The target is a DUF4468 domain-containing protein from Flavobacterium.

Target sequence: MKKIFFFLMLLVSTIVPAQRFELLEGDLKNVRGINAYNVTFDYSQMKVHGYETEEAFLTDKMSIRKGDKAEKFKEEWFSDRENRYEPSFIAYFNKRFPNGEIKVEKNPEVKYTMNVSTIWVYPGYVVEPAKISAIITISETGNPQKILAKLQFDKSIGLEENQYNGHRGDRMAGAYEKLAKNMVIQLKRFL

Starting minibinder sequence: DSNGKVDEAIFEAFMNADLKTDAEVIAFLAFVYKNTKKGTLTKKHIRRAIKKLKKLLKRVDDDDIREAIKYVIKKLRKALKQ

Computed backbone of the complex, before any changes:
Amino acid sequence: MKKIFFFLMLLVSTIVPAQRFELLEGDLKNVRGINAYNVTFDYSQMKVHGYETEEAFLTDKMSIRKGDKAEKFKEEWFSDRENRYEPSFIAYFNKRFPNGEIKVEKNPEVKYTMNVSTIWVYPGYVVEPAKISAIITISETGNPQKILAKLQFDKSIGLEENQYNGHRGDRMAGAYEKLAKNMVIQLKRFL
Amino acid sequence: DSNGKVDEAIFEAFMNADLKTDAEVIAFLAFVYKNTKKGTLTKKHIRRAIKKLKKLLKRVDDDDIREAIKYVIKKLRKALKQ
Repeated sequence: MKKIFFFLMLLVSTIVPAQRFELLEGDLKNVRGINAYNVTFDYSQMKVHGYETEEAFLTDKMSIRKGDKAEKFKEEWFSDRENRYEPSFIAYFNKRFPNGEIKVEKNPEVKYTMNVSTIWVYPGYVVEPAKISAIITISETGNPQKILAKLQFDKSIGLEENQYNGHRGDRMAGAYEKLAKNMVIQLKRFL
Repeated sequence: DSNGKVDEAIFEAFMNADLKTDAEVIAFLAFVYKNTKKGTLTKKHIRRAIKKLKKLLKRVDDDDIREAIKYVIKKLRKALKQ
């Protein structure tokens, strides 16, 4: 009886999904009781997998496209941030708090800011999901040096490996949705 | 599985198909990519798949599919060097 119970306890502990994050600064205990965040997004330090710089990535992807398609790719690469990535993060985050326990919104009047800094991206292919790594920093909105918590999330995969379409923008939005999920999981531990 | 071999009938069906729609091209890409990751393709299979993918690249217009074709060709070429 004890050996069977002990074995089952070991099996449960090995089933826990791997959540790749690292607490870089502060502590999530510091955000207990916060019900709303201004959310901001930063891409200035972003690197694209397999390229020295984002510019090198854009140059390469544009070089394989004819006519207006090259410039449309570049336009969409940047406009997708506001049109797909950020809305997907926000919508999924808020959906996980249906009673309004915690909310994110683009509102600089909110006392605390959640900054989502994308540091690495893999855009994927029609046969492979997108992935991102990001640093999420919670600070006072008027005093960004007062860091309450700073977390790094590595390789957030889109919604599900079997549910992405072929469109790069949708694959990327799925990775931001997963990032929001990972952050929600951590915040729920401190409600 | 333990045999580690691609389904020859499915492989030949793809090689003989015209793959006229984007959906058919994606299905072929997925089949080749899966078998490349599993290591189930012979060098002869790999060379035939690369040839067909290069031919598809000349006529496929969808940029995401075109990028995936180039990506899978790169993976196949890496597998030839084993």

All structures and binding effects here are computed predictions, not experimental measurements.

The first mutant makes the binder swaps L29->Q/A30->Y/E67->Q. On helix 2, L29 grazes target V126 and V127, and A30 grazes V127. On helix 4, E67 forms salt bridges with target K61 and R65 and rests against I64 and Y125. The predicted consequence is greatly weakened binding. No reliable binding arrangement emerges. Removing a negative charge beside two positive ones may contribute, but the swaps cannot be judged separately. The starting design remains the current lead.

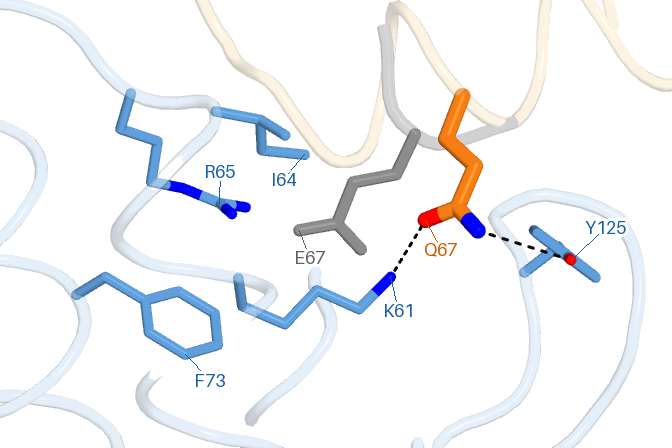
E67->Q beside target K61, I64, R65 and Y125, with the old side chain gray, the new one orange and target residues blue. Here and below, any dashes link polar atoms that lie close in one sampled model; some don't hold up in repeat predictions, and the text doesn't count them.

Next comes Y33->F/E67->D/A68->Y. Besides shortening E67, it alters Y33, which lies against target V127 and hydrogen-bonds to E128, and A68, which touches target V126. Introduce these swaps and you get a decline in predicted binding, so none is kept. The binder's placement is uncertain. Phenylalanine lacks the hydrogen-bonding hydroxyl, and tyrosine may be too bulky at position 68.

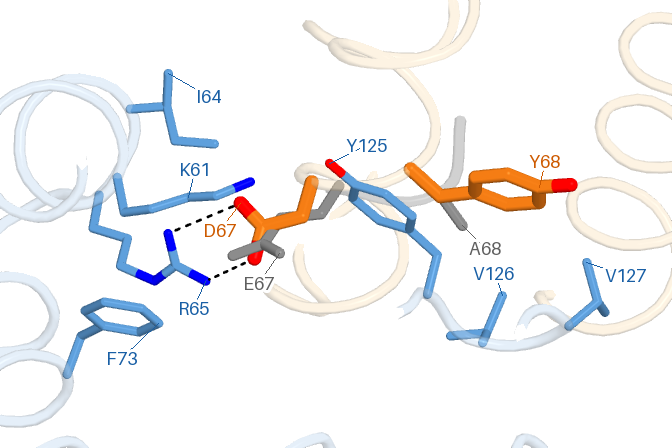
E67->D/A68->Y near target K61, R65, Y125 and V126.

E67->G/Y71->Q replaces the salt-bridging glutamate along with Y71, which leans on target Y125 and hydrogen-bonds to E128. With the current lead as the baseline, the pair sharply lowers computed affinity. The model cannot place this mutant with confidence. Losing both a charge and a ring is a plausible cause, and glycine also tends to destabilize helices.

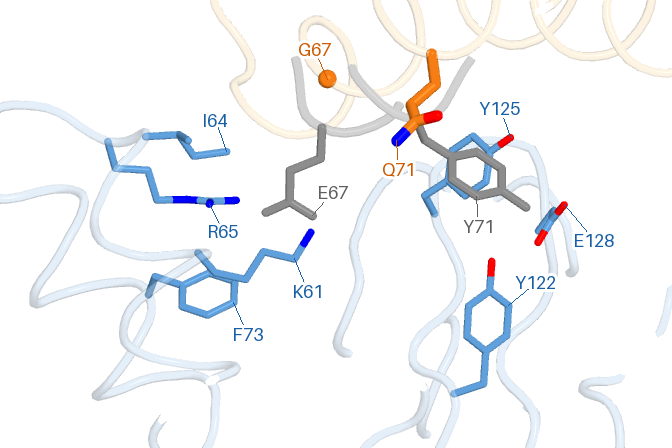
E67->G/Y71->Q with target K61, R65, Y125 and E128.

D64->T/E67->Q neutralizes two binder acids: D64, which touches target G166, and E67, the partner of target K61 and R65. The predicted outcome is a large loss of affinity. There is no dependable complex to inspect, but this positive patch of the target may need negative charge opposite it.

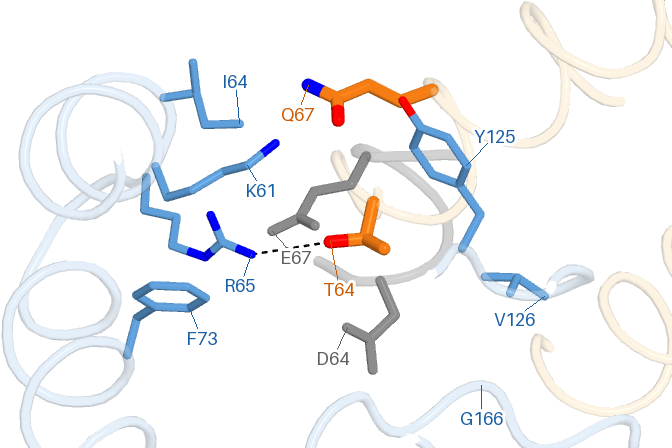
D64->T/E67->Q near target K61, R65 and G166.

In Y33->E/D63->H/A68->L, the outgoing Y33 contacts target V127 and E128, D63 pairs with target R65, and A68 meets target V126. Relative to the current lead, this mutant is expected to bind far worse. Its contacts are unresolved, though an acid at position 33 could repel target E128, and the mostly neutral histidine is a poor partner for arginine.

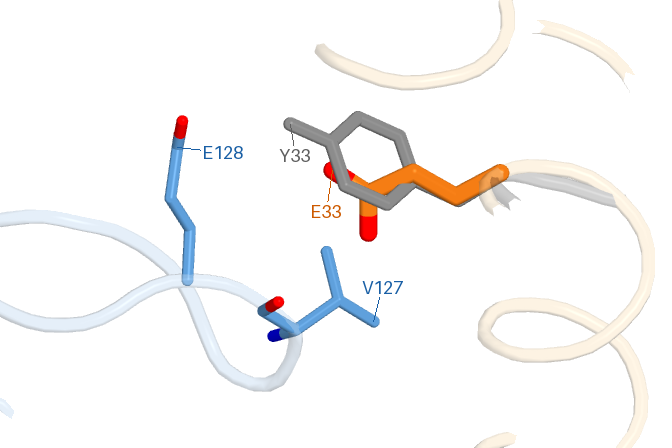
Y33->E beside target V127 and E128, with the mutant superimposed on the earlier design's pose.

E67->Y/Y71->W enlarges two binder residues that touch target Y125, the first also pairing with target K61 and R65 and the second bonding to E128. The modelled consequence is much weaker binding. No convincing fit is found, perhaps because the rings crowd each other while the salt bridges disappear.

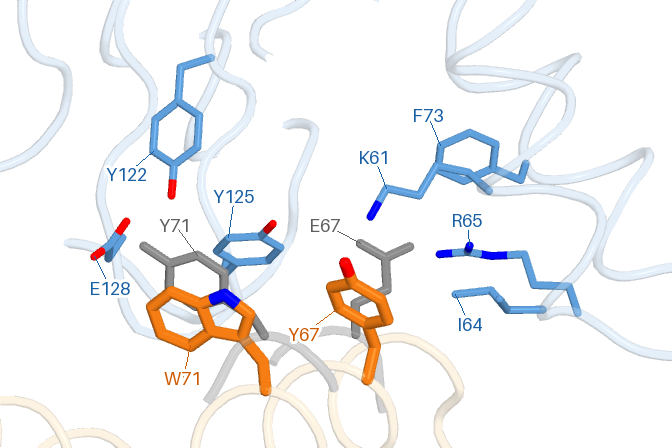
E67->Y/Y71->W among target K61, R65, Y125 and E128.

D63->E/R66->G/E67->A changes both binder acids that pair with target R65, plus R66, which has no consistent contact. Make these swaps and predicted binding declines steeply. The bound arrangement is unclear. A longer acid at position 63 apparently cannot offset the charge lost at 67, a helix loosened by glycine, or both.

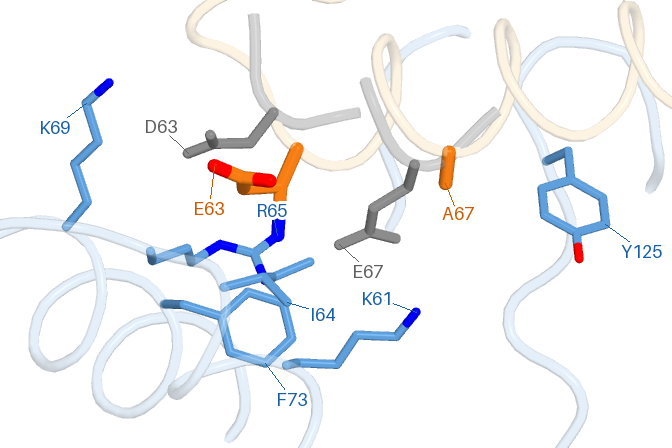
D63->E/E67->A near target K61, R65 and K69.

I65->V/E67->F trims a binder residue that only brushes target V126 and puts a ring in place of the acid facing target K61 and R65. Against the current lead, it lowers computed affinity greatly. No trustworthy pose results. Because the valine swap is conservative, suspicion falls on the lost acid, although that change is not isolated.

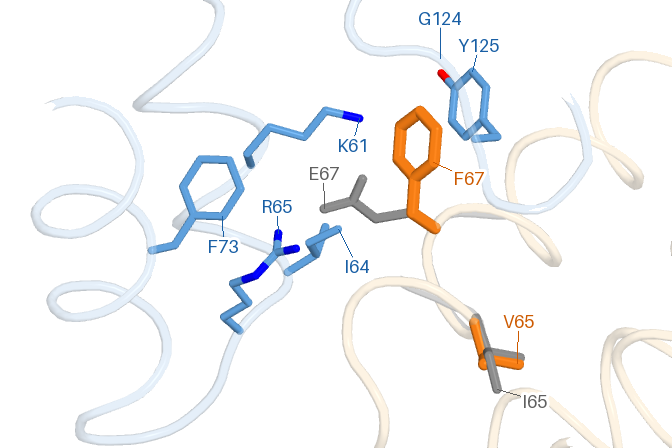
I65->V/E67->F near target K61, R65, G124 and Y125, with the mutant overlaid on the earlier design's pose.

L29->V/I65->E/Y71->E alters two binder residues that skim target V126, along with the tyrosine contacting target Y125 and E128. The prediction is a large loss of affinity, leaving the starting design in the lead. The docking is uncertain, but E71 could repel target E128, and a charge at position 65 might disturb the binder's own packing.

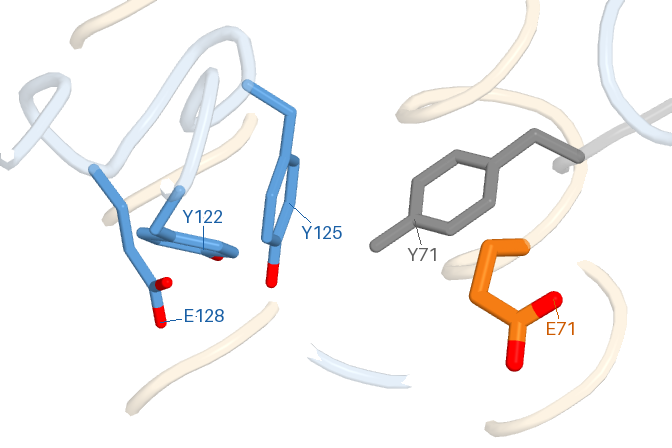
Y71->E beside target Y122, Y125 and E128.

E67->D/Y71->F shortens the acid bridging target K61 and R65 and removes the hydroxyl bonded to target E128. Relative to the current lead, it is predicted to bind better, and both swaps carry forward. D67 keeps the bridge to target R65, while F71 nestles against target Y125 and V127. Elsewhere, binder D63 gains a bridge to target K69, and binder A68 meets target Y125. Preserving charge and ring while adjusting their shapes may improve the fit. E67->D also appears in a rejected mutant, so the accompanying swaps matter.

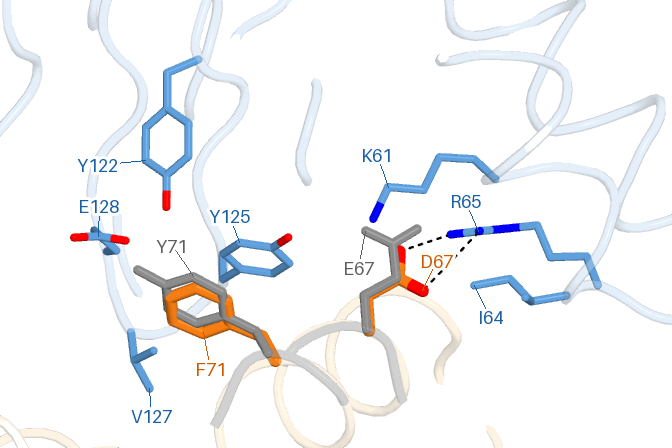
E67->D/Y71->F with target R65, Y125, V127 and E128.

In L29->Y/D63->S, the old leucine lightly touches target V126 and V127, while the aspartate lies against target R65 and pairs with K69. The computed consequence is severely weakened binding, and the lead stands. With no reliable complex, the lost salt bridge and the added bulk on helix 2 are both possible causes.

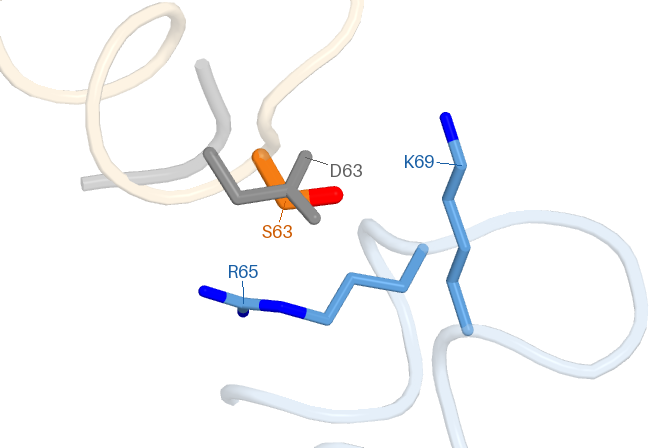
D63->S beside target R65 and K69.

A30->S/D63->V/F71->Y replaces that same aspartate, the alanine grazing target V127, and the ring resting on target Y125 and V127. Introduce these and you get a decline in predicted binding, so they are dropped. The binder shifts. S30 still grazes target V127, V63 contacts target I64 and R65, and Y71 hydrogen-bonds to target Y122 and E128. Binder D64 takes over from D67 in pairing with target R65, but binder D61 and position 63 both lose their bonds to target K69. The new hydrogen bonds seemingly do not repay that loss.

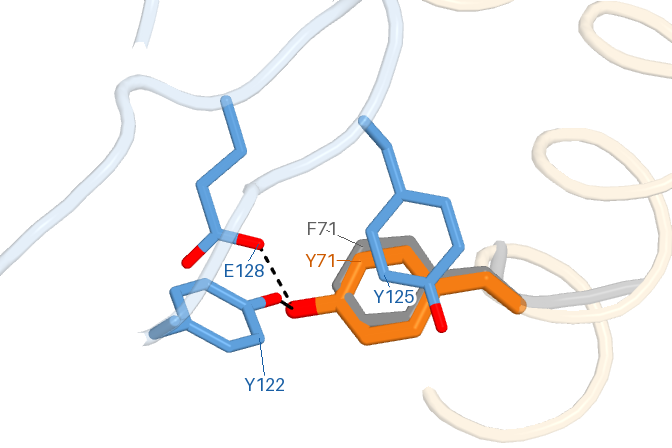
F71->Y near target Y122, Y125 and E128, with the old binder superimposed on the new pose.

A23->S/A30->M/A68->D replaces three alanines: A23 has no steady contact, A30 brushes target V127, and A68 touches target Y125. With the current lead as the baseline, this raises predicted affinity, and the mutant becomes the lead. S23 still lacks a steady contact, and M30 only skims target V127 and Y164. D68, however, sits against target Y125 and V126 and hydrogen-bonds to the V126 backbone. Binder D64 gains bridges to target R65 and R168, F71 reaches target E128, and D67 leaves target Y125. The added polar bonds probably explain the gain, though no swap is tested alone.

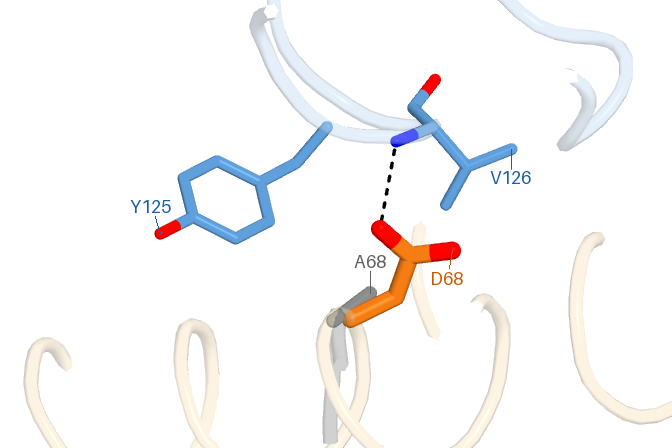
A68->D beside target Y125 and V126.

K43->R/D64->E/K70->R preserves every charge. K43, on helix 3, has no stable contact, D64 bridges target R65 and R168, and K70 just reaches target I64. The predicted outcome is a gain of affinity, and all three swaps join the lead. E64 keeps both bridges and adds contact with target H167, R70 settles against target I64, and R43 remains unengaged. Longer side chains may help by covering more of the target.

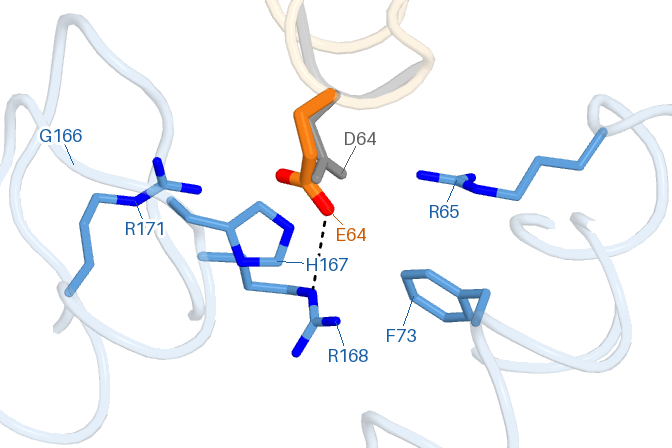
D64->E among target R65, H167, R168 and R171.

E64->K/D68->N reverses the charge facing target R65 and R168 and neutralizes the acid bonded to the target V126 backbone. Relative to the current lead, it is expected to bind far worse. N68 retains the backbone bond. K64 touches target G166 and H167 but forms neither salt bridge, and binder D63 loses its bridge to target K69. Placing lysine among arginines is the likeliest cause.

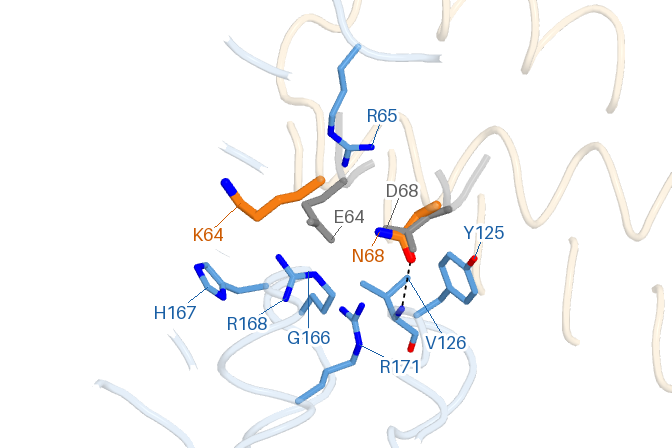
E64->K/D68->N near target R65, V126, H167 and R168.

The best design overall carries A23->S/A30->M/K43->R/D64->E/E67->D/A68->D/K70->R/Y71->F and is predicted to bind far better than the start, with a confidently modelled interface.

Final sequence: DSNGKVDEAIFEAFMNADLKTDSEVIAFLMFVYKNTKKGTLTRKHIRRAIKKLKKLLKRVDDDEIRDDIRFVIKKLRKALKQ

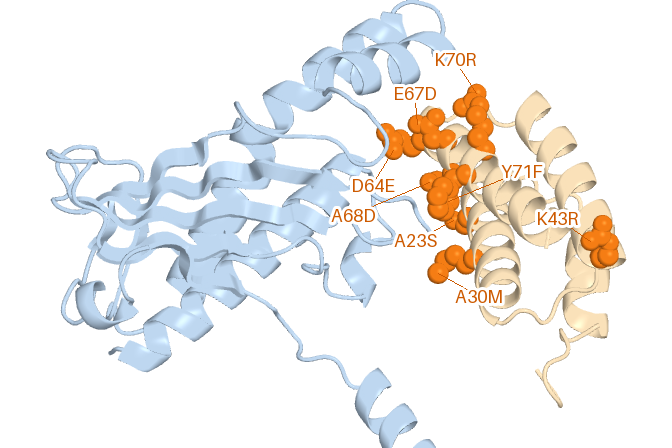
The whole final complex, with the target pale blue, the binder pale orange and side chains that differ from the start as orange spheres.

The predictions favor an acidic face on and just before binder helix 4. D61 and D63 pair with target K69, E64 with target R65 and R168, and D67 with target K61 and R65. Against the target loop from Y125 to E128, they favor phenylalanine at binder position 71, a small hydrogen-bonding side chain at 68 and tyrosine at 33, supported by nonpolar I26 and V72. Binder R70 adds a long side chain against target I64.

Since the swaps always come in groups, the cautions are inferences: avoid removing the acid at 63 or 67, putting positive charge at 64, adding bulk at 68, or placing acids at 33 or 71 beside target E128.